The binder covered a surface of gamma-glutamylcyclotransferase from Pseudomonadota made up of two loop regions and the helices and strands beside them. That surface mixed charged side chains with hydrophobic ones. The binder was an antibody Fv, numbered here sequentially along each chain. All structures and binding outcomes were computed predictions, not assay measurements.

Target sequence: MNSLFVYGTLAPGERNAHIMDGMTGTWQKASVRGKKFIKGWGRSKLAPGFFPDPNGDLVKGLIFRSNDLPAHWQRLDDFEGADYQRVEIEAILDTGELITTFIYRAVPRT

Starting design: VH: QVQLQESGPGLVAPSQSLSITCTVSGFSLTSSYVNWVRQPPGKGLEWLGMIARWGHTAYNSALKSRLSISKDNSKSQVFLKMNSLHTDDTARYYCAREDPESFDYWGQGTTVTVSS VL: DIVLTQSPASLSASVGETVTITCRASGNIDENLAWYQQKQGKSPQLLVYYAEYLEDGVPSRFSGSGSGTQYSLKINSLQPDDFGSYYCQHAGSLVTFGGGTKLEIK

Predicted structure:
Amino acid sequence: MNSLFVYGTLAPGERNAHIMDGMTGTWQKASVRGKKFIKGWGRSKLAPGFFPDPNGDLVKGLIFRSNDLPAHWQRLDDFEGADYQRVEIEAILDTGELITTFIYRAVPRT
Amino acid sequence: QVQLQESGPGLVAPSQSLSITCTVSGFSLTSSYVNWVRQPPGKGLEWLGMIARWGHTAYNSALKSRLSISKDNSKSQVFLKMNSLHTDDTARYYCAREDPESFDYWGQGTTVTVSS
Amino acid sequence: DIVLTQSPASLSASVGETVTITCRASGNIDENLAWYQQKQGKSPQLLVYYAEYLEDGVPSRFSGSGSGTQYSLKINSLQPDDFGSYYCQHAGSLVTFGGGTKLEIK
């Protein structure tokens, strides 16, 4: 799949939006179930984190769709680093449609 | 312990360039953003620009043509350069560590006076 | 560019009073707003991040609130140590500060 759900600073206009540069695509509002943390989810206060939870609250965000993503996954994984892991998640579009997309979930520190 | 310390020239003539060094300790420049902020005497805070952990820079739109921010990760130093100084560039200049979307540690600041 | 309009510009209050400072954003900032305190002659200090979260070590008499374009900092039971200037901040792709509020004790 060529999409990424964004709940934090990678979104347009946000602090790290420049990391998404060099890809052509579309942005669409969506939600995922889980818990978003601003701080205290693990290692440091460097970025928001998300923990998937199918019984959790709806967390609003954006889905970025781009055929350029396959050429950029390694770069994005490197940017997110060891505190995050790219996983699949079910997102809910504003239409009510469910889609499977990638997300960078937080990885608790051990 | 996280610390930032600015070192600058003190007095600079108009039309010349300003160079300020921010020396950091207690954290790595490869893991955090550093921002520059100035404050003219008796006035508010004005953001100047930033350098991201991977080297991306962003600048205050009104000042962009005169500003340059760079860093040396191995020396734990961030550099601010401002060209074509005016007397209204007189201010206290701060560097600050960014903890996502807020500045949690600030240097003491260094005063720069632009005068003939 | 987001513009932050902070009010009031100055405020006088007595020890023990409760005060509220406001910050209006020119567009929706989704609670990405911080508050700083600056005492005379000192560097700014972070009080509140993401609109409502207190930085470690900040007394609980400080509180932040707001959403969308409207944000507030409330200081309950003012202490002598609370006077100084207060600034709101938004850090998107660019960073902007409010114009500041000078809090003076009567």

At the outset, both antibody chains met the target's Arg15, heavy-chain CDR-H2 lay against the target's His18 and Phe79, and CDR-H3 and the light chain reached the target's stretch from Ile38 to Lys45. Each candidate was made from the current lead, initially the starting design, and compared with it.

## Candidate 1

The light chain received histidine in place of Tyr53, which packed on the target's Ile38, and arginine in place of Gly92, whose backbone hydrogen-bonded to the target's Arg15. The predicted effect on binding was unfavorable, and no reliable pose emerged. A long cationic side chain may have been unwelcome beside Arg15, though either replacement could have been responsible.

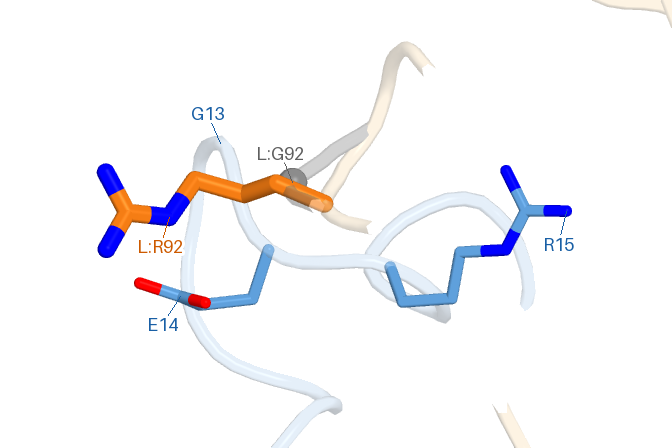
Arginine in place of light-chain Gly92 near target Gly13, Glu14 and Arg15, with the old side chain gray, the new one orange and the target blue. Dashes in these pictures mark polar contacts in a single prediction; the text follows the consensus of the predictions, so the two can differ.

## Candidate 2

Aspartate went in place of heavy-chain Pro100, which rested on the target's Lys45, and tyrosine in place of light-chain Ser93, whose backbone bonded to the target's Gly13 and Arg15. Predicted affinity weakened, and the binder's placement became uncertain. A bulky ring may have disturbed the close approach of the two backbones.

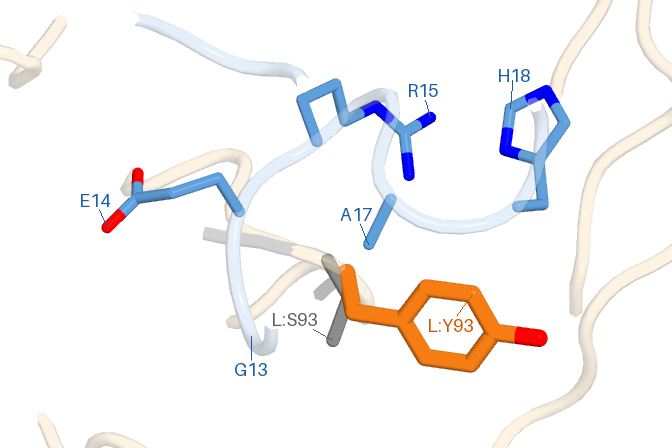
Tyrosine in place of light-chain Ser93, near target Gly13, Arg15 and His18.

## Candidate 3

The heavy chain took tyrosine in place of His56, which packed on the target's His18, and leucine in place of Glu101, which touched the target's Thr9 close to its Glu14. Binding was expected to strengthen, and this became the current lead. Tyr56 kept the His18 contact, while Leu101 packed on Thr9 and Arg15. Exchanging a repelled acid for a hydrophobic side chain plausibly helped, although light-chain Glu55 lost its salt bridge to the target's Lys45.

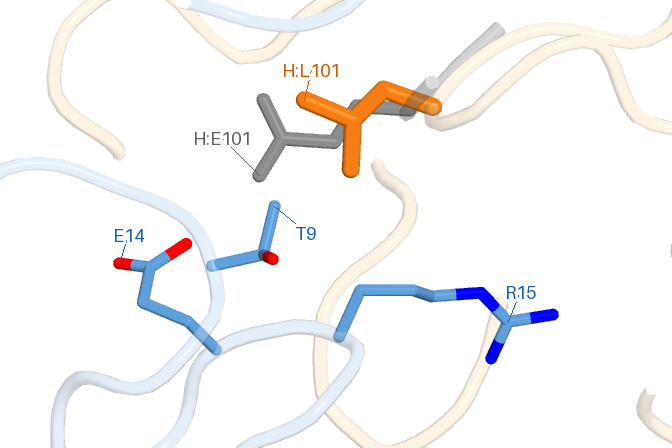
Leucine in place of heavy-chain Glu101, near target Thr9, Glu14 and Arg15.

## Candidate 4

The heavy chain received tyrosine in place of Asn35, a hydrogen-bond partner of the target's Arg15, and valine in place of Trp54, which covered the target's His18, Ile19 and Phe79. The candidate ranked far below the current lead in predicted binding and had no dependable pose. Tyrosine may have crowded Arg15, and valine was probably too small to cover the same surface.

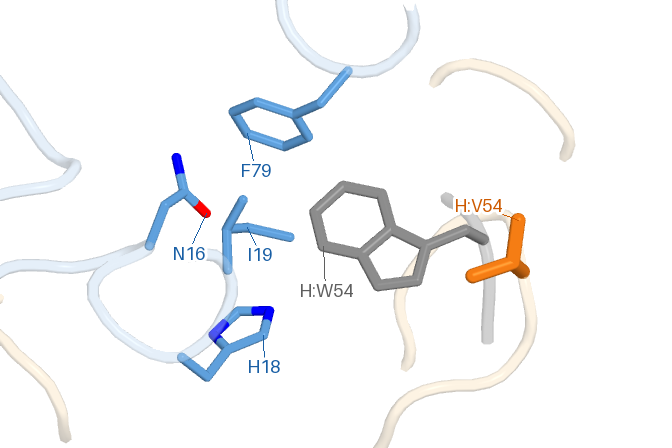
Valine in place of heavy-chain Trp54, overlaid on the earlier pose near target His18, Ile19 and Phe79.

## Candidate 5

The heavy-chain replacements were asparagine in place of Tyr56, which lay against the target's His18, and glycine in place of Pro100, by now without a steady contact. Modelled engagement fell sharply, leaving the pose unresolved. Losing the ring against His18 or loosening CDR-H3 could each have contributed.

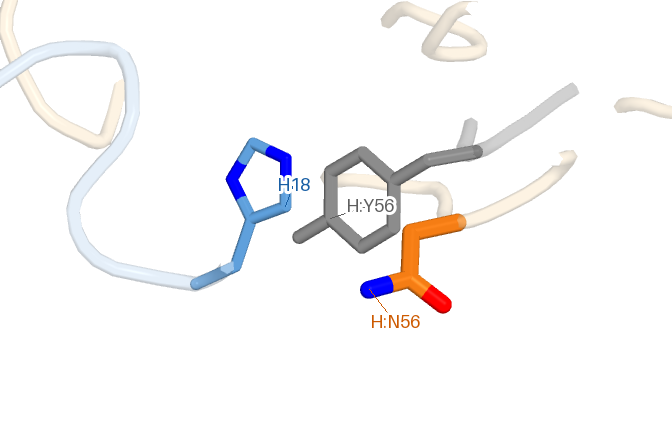
Asparagine in place of heavy-chain Tyr56, near target His18.

## Candidate 6

Threonine went in place of heavy-chain Asp99, which packed on the target's Leu46, and tyrosine in place of light-chain Leu54, which only grazed the target's Lys39. The computed effect was strongly unfavorable, with no trustworthy pose. The old contacts explained little, though an acid may have suited the neighborhood of the target's Lys45.

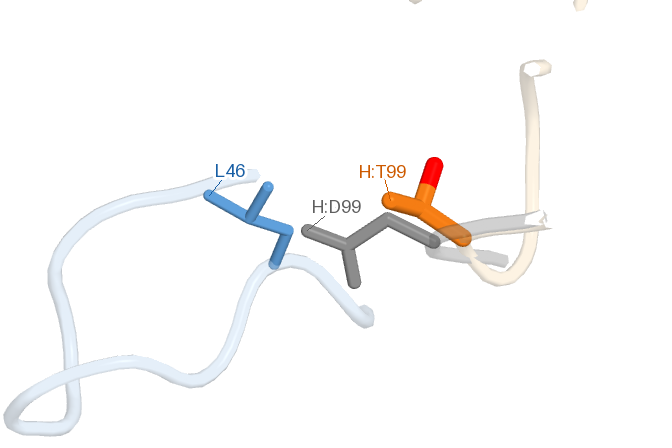
Threonine in place of heavy-chain Asp99, overlaid on the earlier pose near target Leu46.

## Candidate 7

The light chain took valine in place of Ala91, which just brushed the target's Arg15, and alanine in place of Gly92, whose backbone bonded to that arginine. Predicted affinity stayed about the same, so the current lead was retained. Val91 packed on Arg15 and Ala92 kept the hydrogen bond, but heavy-chain Leu101 lost its hold on the target's Thr9 and Arg15. The gain and loss may have cancelled.

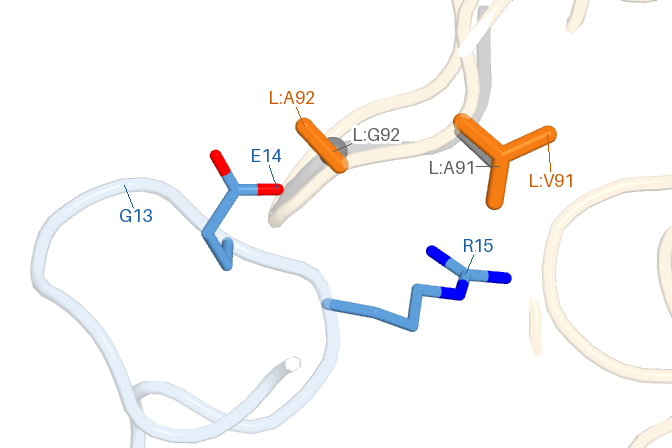
Valine in place of light-chain Ala91 and alanine in place of Gly92, near target Gly13, Glu14 and Arg15.

## Candidate 8

The light chain received arginine in place of Leu54, at the fringe of the target's Lys39, and phenylalanine in place of Gly92, beside the target's Arg15. Binding was expected to weaken greatly, and no settled pose was found. The ring may not have fitted where alanine had, and arginine may have repelled Lys39.

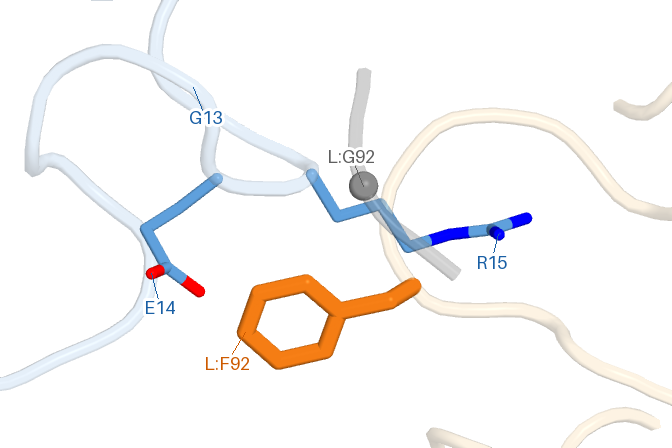
Phenylalanine in place of light-chain Gly92, near target Gly13, Glu14 and Arg15.

## Candidate 9

Glutamine went in place of heavy-chain Asp99, against the target's Leu46, and asparagine in place of light-chain Gly92, bonded to the target's Arg15. The prediction put this candidate far behind the current lead, with its placement in doubt. Even asparagine may have been too large at position 92, but the lost charge at 99 was an equally possible cause.

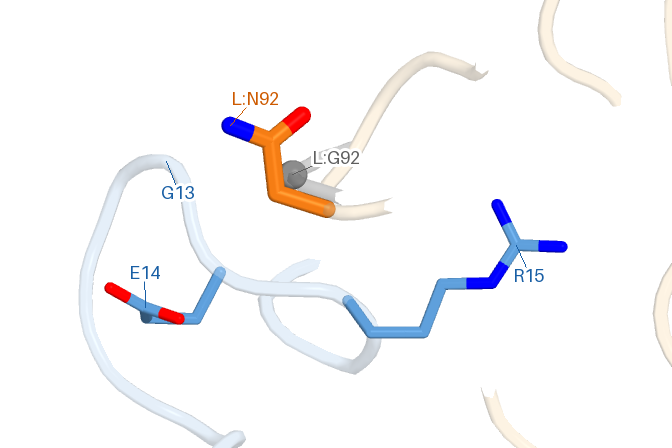
Asparagine in place of light-chain Gly92, near target Gly13, Glu14 and Arg15.

## Candidate 10

The same positions, facing the target's Leu46 and Arg15, took asparagine in place of heavy-chain Asp99 and tyrosine in place of light-chain Gly92. Predicted engagement was greatly reduced, again without a reliable pose. Asparagine nearly preserved aspartate's shape, which suggested the missing charge, the bulk at position 92, or both.

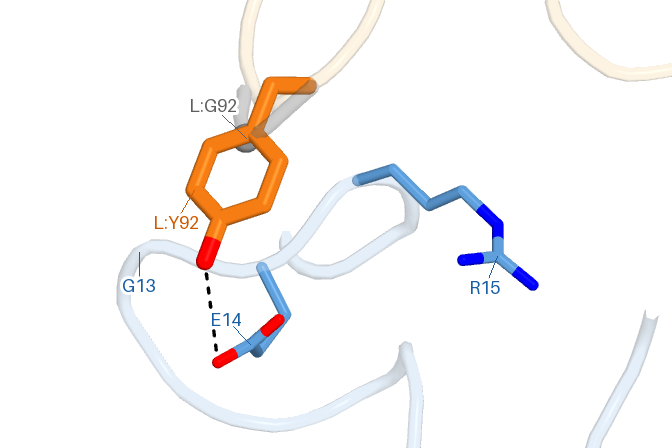
Tyrosine in place of light-chain Gly92, near target Gly13, Glu14 and Arg15.

## Candidate 11

Alanine went in place of heavy-chain Pro100, which had no stable contact, and methionine in place of light-chain framework Tyr49, which packed on and hydrogen-bonded to the target's Lys39. The predicted effect was strongly favorable, making this the current lead. Both new residues packed on the target's Leu46, as did light-chain Tyr50 and Tyr53, while heavy-chain Asp99 left it. A hydrophobic cluster around that leucine probably outweighed a new like-charge approach between heavy-chain Arg97 and the target's Lys45. Neither replacement could be credited alone.

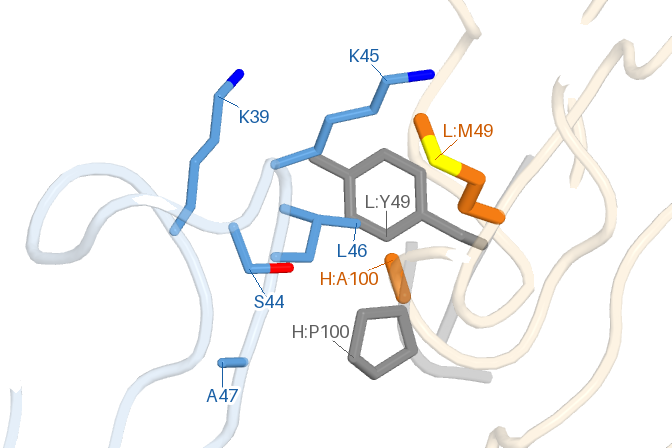
Methionine in place of light-chain Tyr49 and alanine in place of heavy-chain Pro100, near target Lys39, Lys45 and Leu46.

## Candidate 12

The light chain took glutamate in place of Asn32, which lightly touched the target's Glu14, and alanine in place of Gly92, whose backbone bonded to the target's Arg15. Predicted affinity improved, and both were carried into the current lead. Ala92 kept the bond, but Glu32 sat near a like charge in Glu14, so local contacts did not explain the gain.

The binder may have settled differently. Heavy-chain Tyr33 gained a hydrogen bond to the target's His18 and heavy-chain Trp54 packed on its Ile19, although heavy-chain Arg53 neared the target's Arg43 and light-chain Tyr53 left its Lys39.

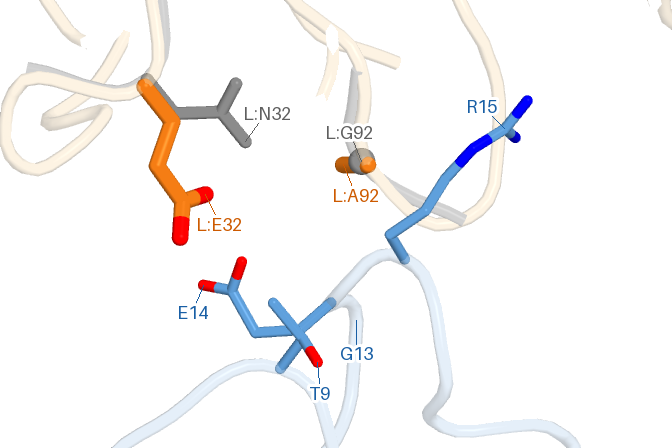
Glutamate in place of light-chain Asn32 and alanine in place of Gly92, near target Thr9, Glu14 and Arg15.

## Candidate 13

Tyrosine went in place of heavy-chain Glu98, which formed a salt bridge with the target's Arg15, and phenylalanine in place of light-chain Tyr50, which packed on the target's Ile38 and Leu46. Binding was expected to weaken severely, and the pose was uncertain. Losing the salt bridge seemed the likelier cause, since phenylalanine retained the ring.

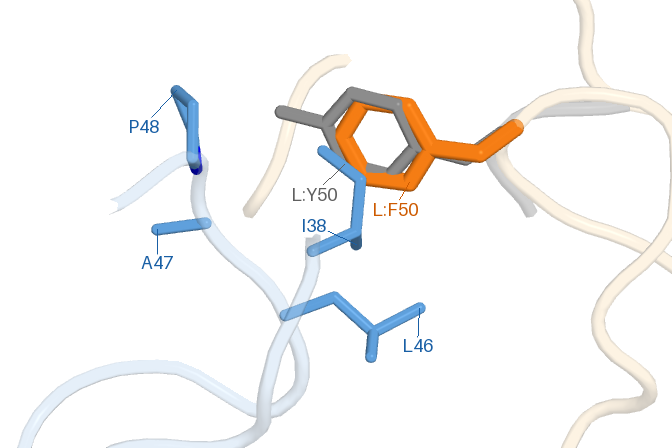
Phenylalanine in place of light-chain Tyr50, overlaid on the earlier pose near target Ile38, Leu46 and Pro48.

## Candidate 14

The heavy chain received serine in place of Tyr56, against the target's His18, and valine in place of Asp104, which packed on and formed a salt bridge with the target's Lys45. The candidate ranked far below the current lead in modelled binding. Ser56 still touched His18, now joined by heavy-chain Tyr33, but Val104 made no lasting contact. Heavy-chain Asp99 also lost a hydrogen bond to the target's Ser44, and Trp54 left the target's Arg75. Removing the charge partner of Lys45 may have loosened the grip on that loop.

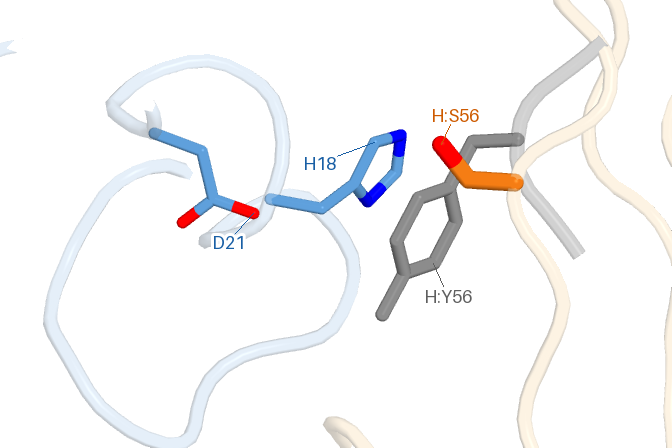
Serine in place of heavy-chain Tyr56, near target His18 and Asp21.

## Candidate 15

The heavy chain took isoleucine in place of Tyr56, which packed on the target's His18, and tyrosine in place of Leu101, which lay on the target's Thr9 and Arg15. Computed engagement dropped steeply, and no convincing pose remained. Position 56 may have needed a flat ring, or tyrosine may have overfilled the space at 101.

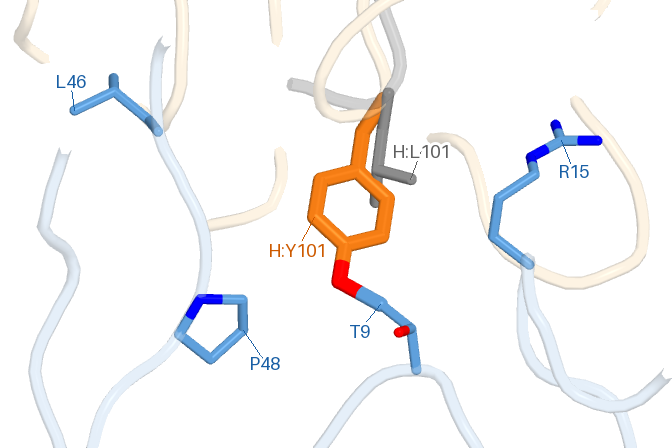
Tyrosine in place of heavy-chain Leu101, near target Thr9, Arg15, Leu46 and Pro48.

## Candidate 16

Glycine went in place of heavy-chain Trp54, which spanned the target's Ile19, Arg75, Asp78 and Phe79, and tyrosine in place of light-chain Met49, which packed on the target's Lys45 and Leu46. The predicted effect was strongly unfavorable. Gly54 made no steady contact, and the restored Tyr49 reached Lys45 but not Leu46. Heavy-chain Ala100 gained contact with Lys45, while Asp99 lost its bond to the target's Ser44. Reduced packing at two separate patches probably accounted for the decline.

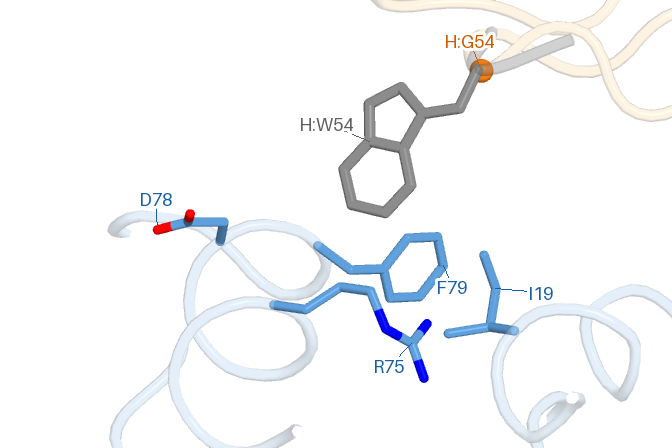
Glycine in place of heavy-chain Trp54, near target Ile19, Arg75, Asp78 and Phe79.

## The resulting design

Candidate 12 was the best overall, with a confidently modelled interface and far better predicted binding than the start. It carried heavy-chain Tyr56, Ala100 and Leu101 and light-chain Glu32, Met49 and Ala92.

Final design: VH: QVQLQESGPGLVAPSQSLSITCTVSGFSLTSSYVNWVRQPPGKGLEWLGMIARWGYTAYNSALKSRLSISKDNSKSQVFLKMNSLHTDDTARYYCAREDALSFDYWGQGTTVTVSS VL: DIVLTQSPASLSASVGETVTITCRASGNIDEELAWYQQKQGKSPQLLVMYAEYLEDGVPSRFSGSGSGTQYSLKINSLQPDDFGSYYCQHAASLVTFGGGTKLEIK

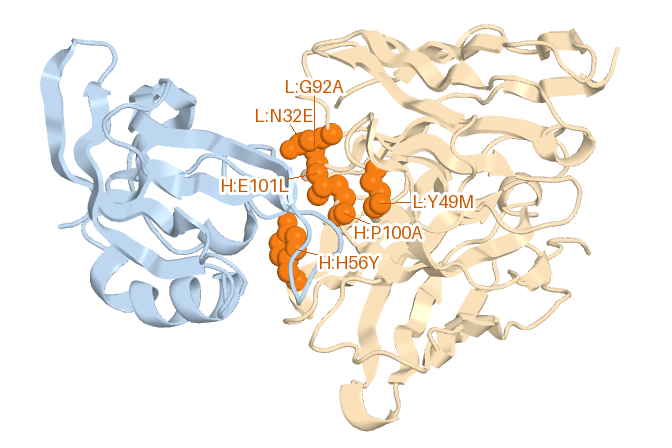
The final complex, with the target pale blue, the binder pale orange and the changed side chains as orange spheres.

Because replacements came in pairs, the preferences at single positions remained inferences. Around the target's Arg15, the predictions favored an acid at heavy-chain 98, a hydrogen-bonding asparagine at 35 and leucine at 101. They also favored small residues at light-chain 92 and 93, whose backbones bonded to that target loop. Every candidate with more than alanine at 92 fared worse.

At the second target loop, the predictions favored hydrophobic packing on Leu46 from heavy-chain Ala100 and light-chain Met49, Tyr50 and Tyr53, with the two tyrosines also covering Ile38. The target's Lys45 was held by acids at heavy-chain 104 and light-chain 55, alongside heavy-chain Asp99, which also bonded to Ser44. On the target's helices, the predictions favored aromatic rings, with heavy-chain Trp54 across Ile19 and Phe79 and Tyr56 against His18. The changes they disfavored were shrinking or removing those rings, neutralizing the heavy-chain acids at 98, 99 or 104, and adding large side chains around Arg15.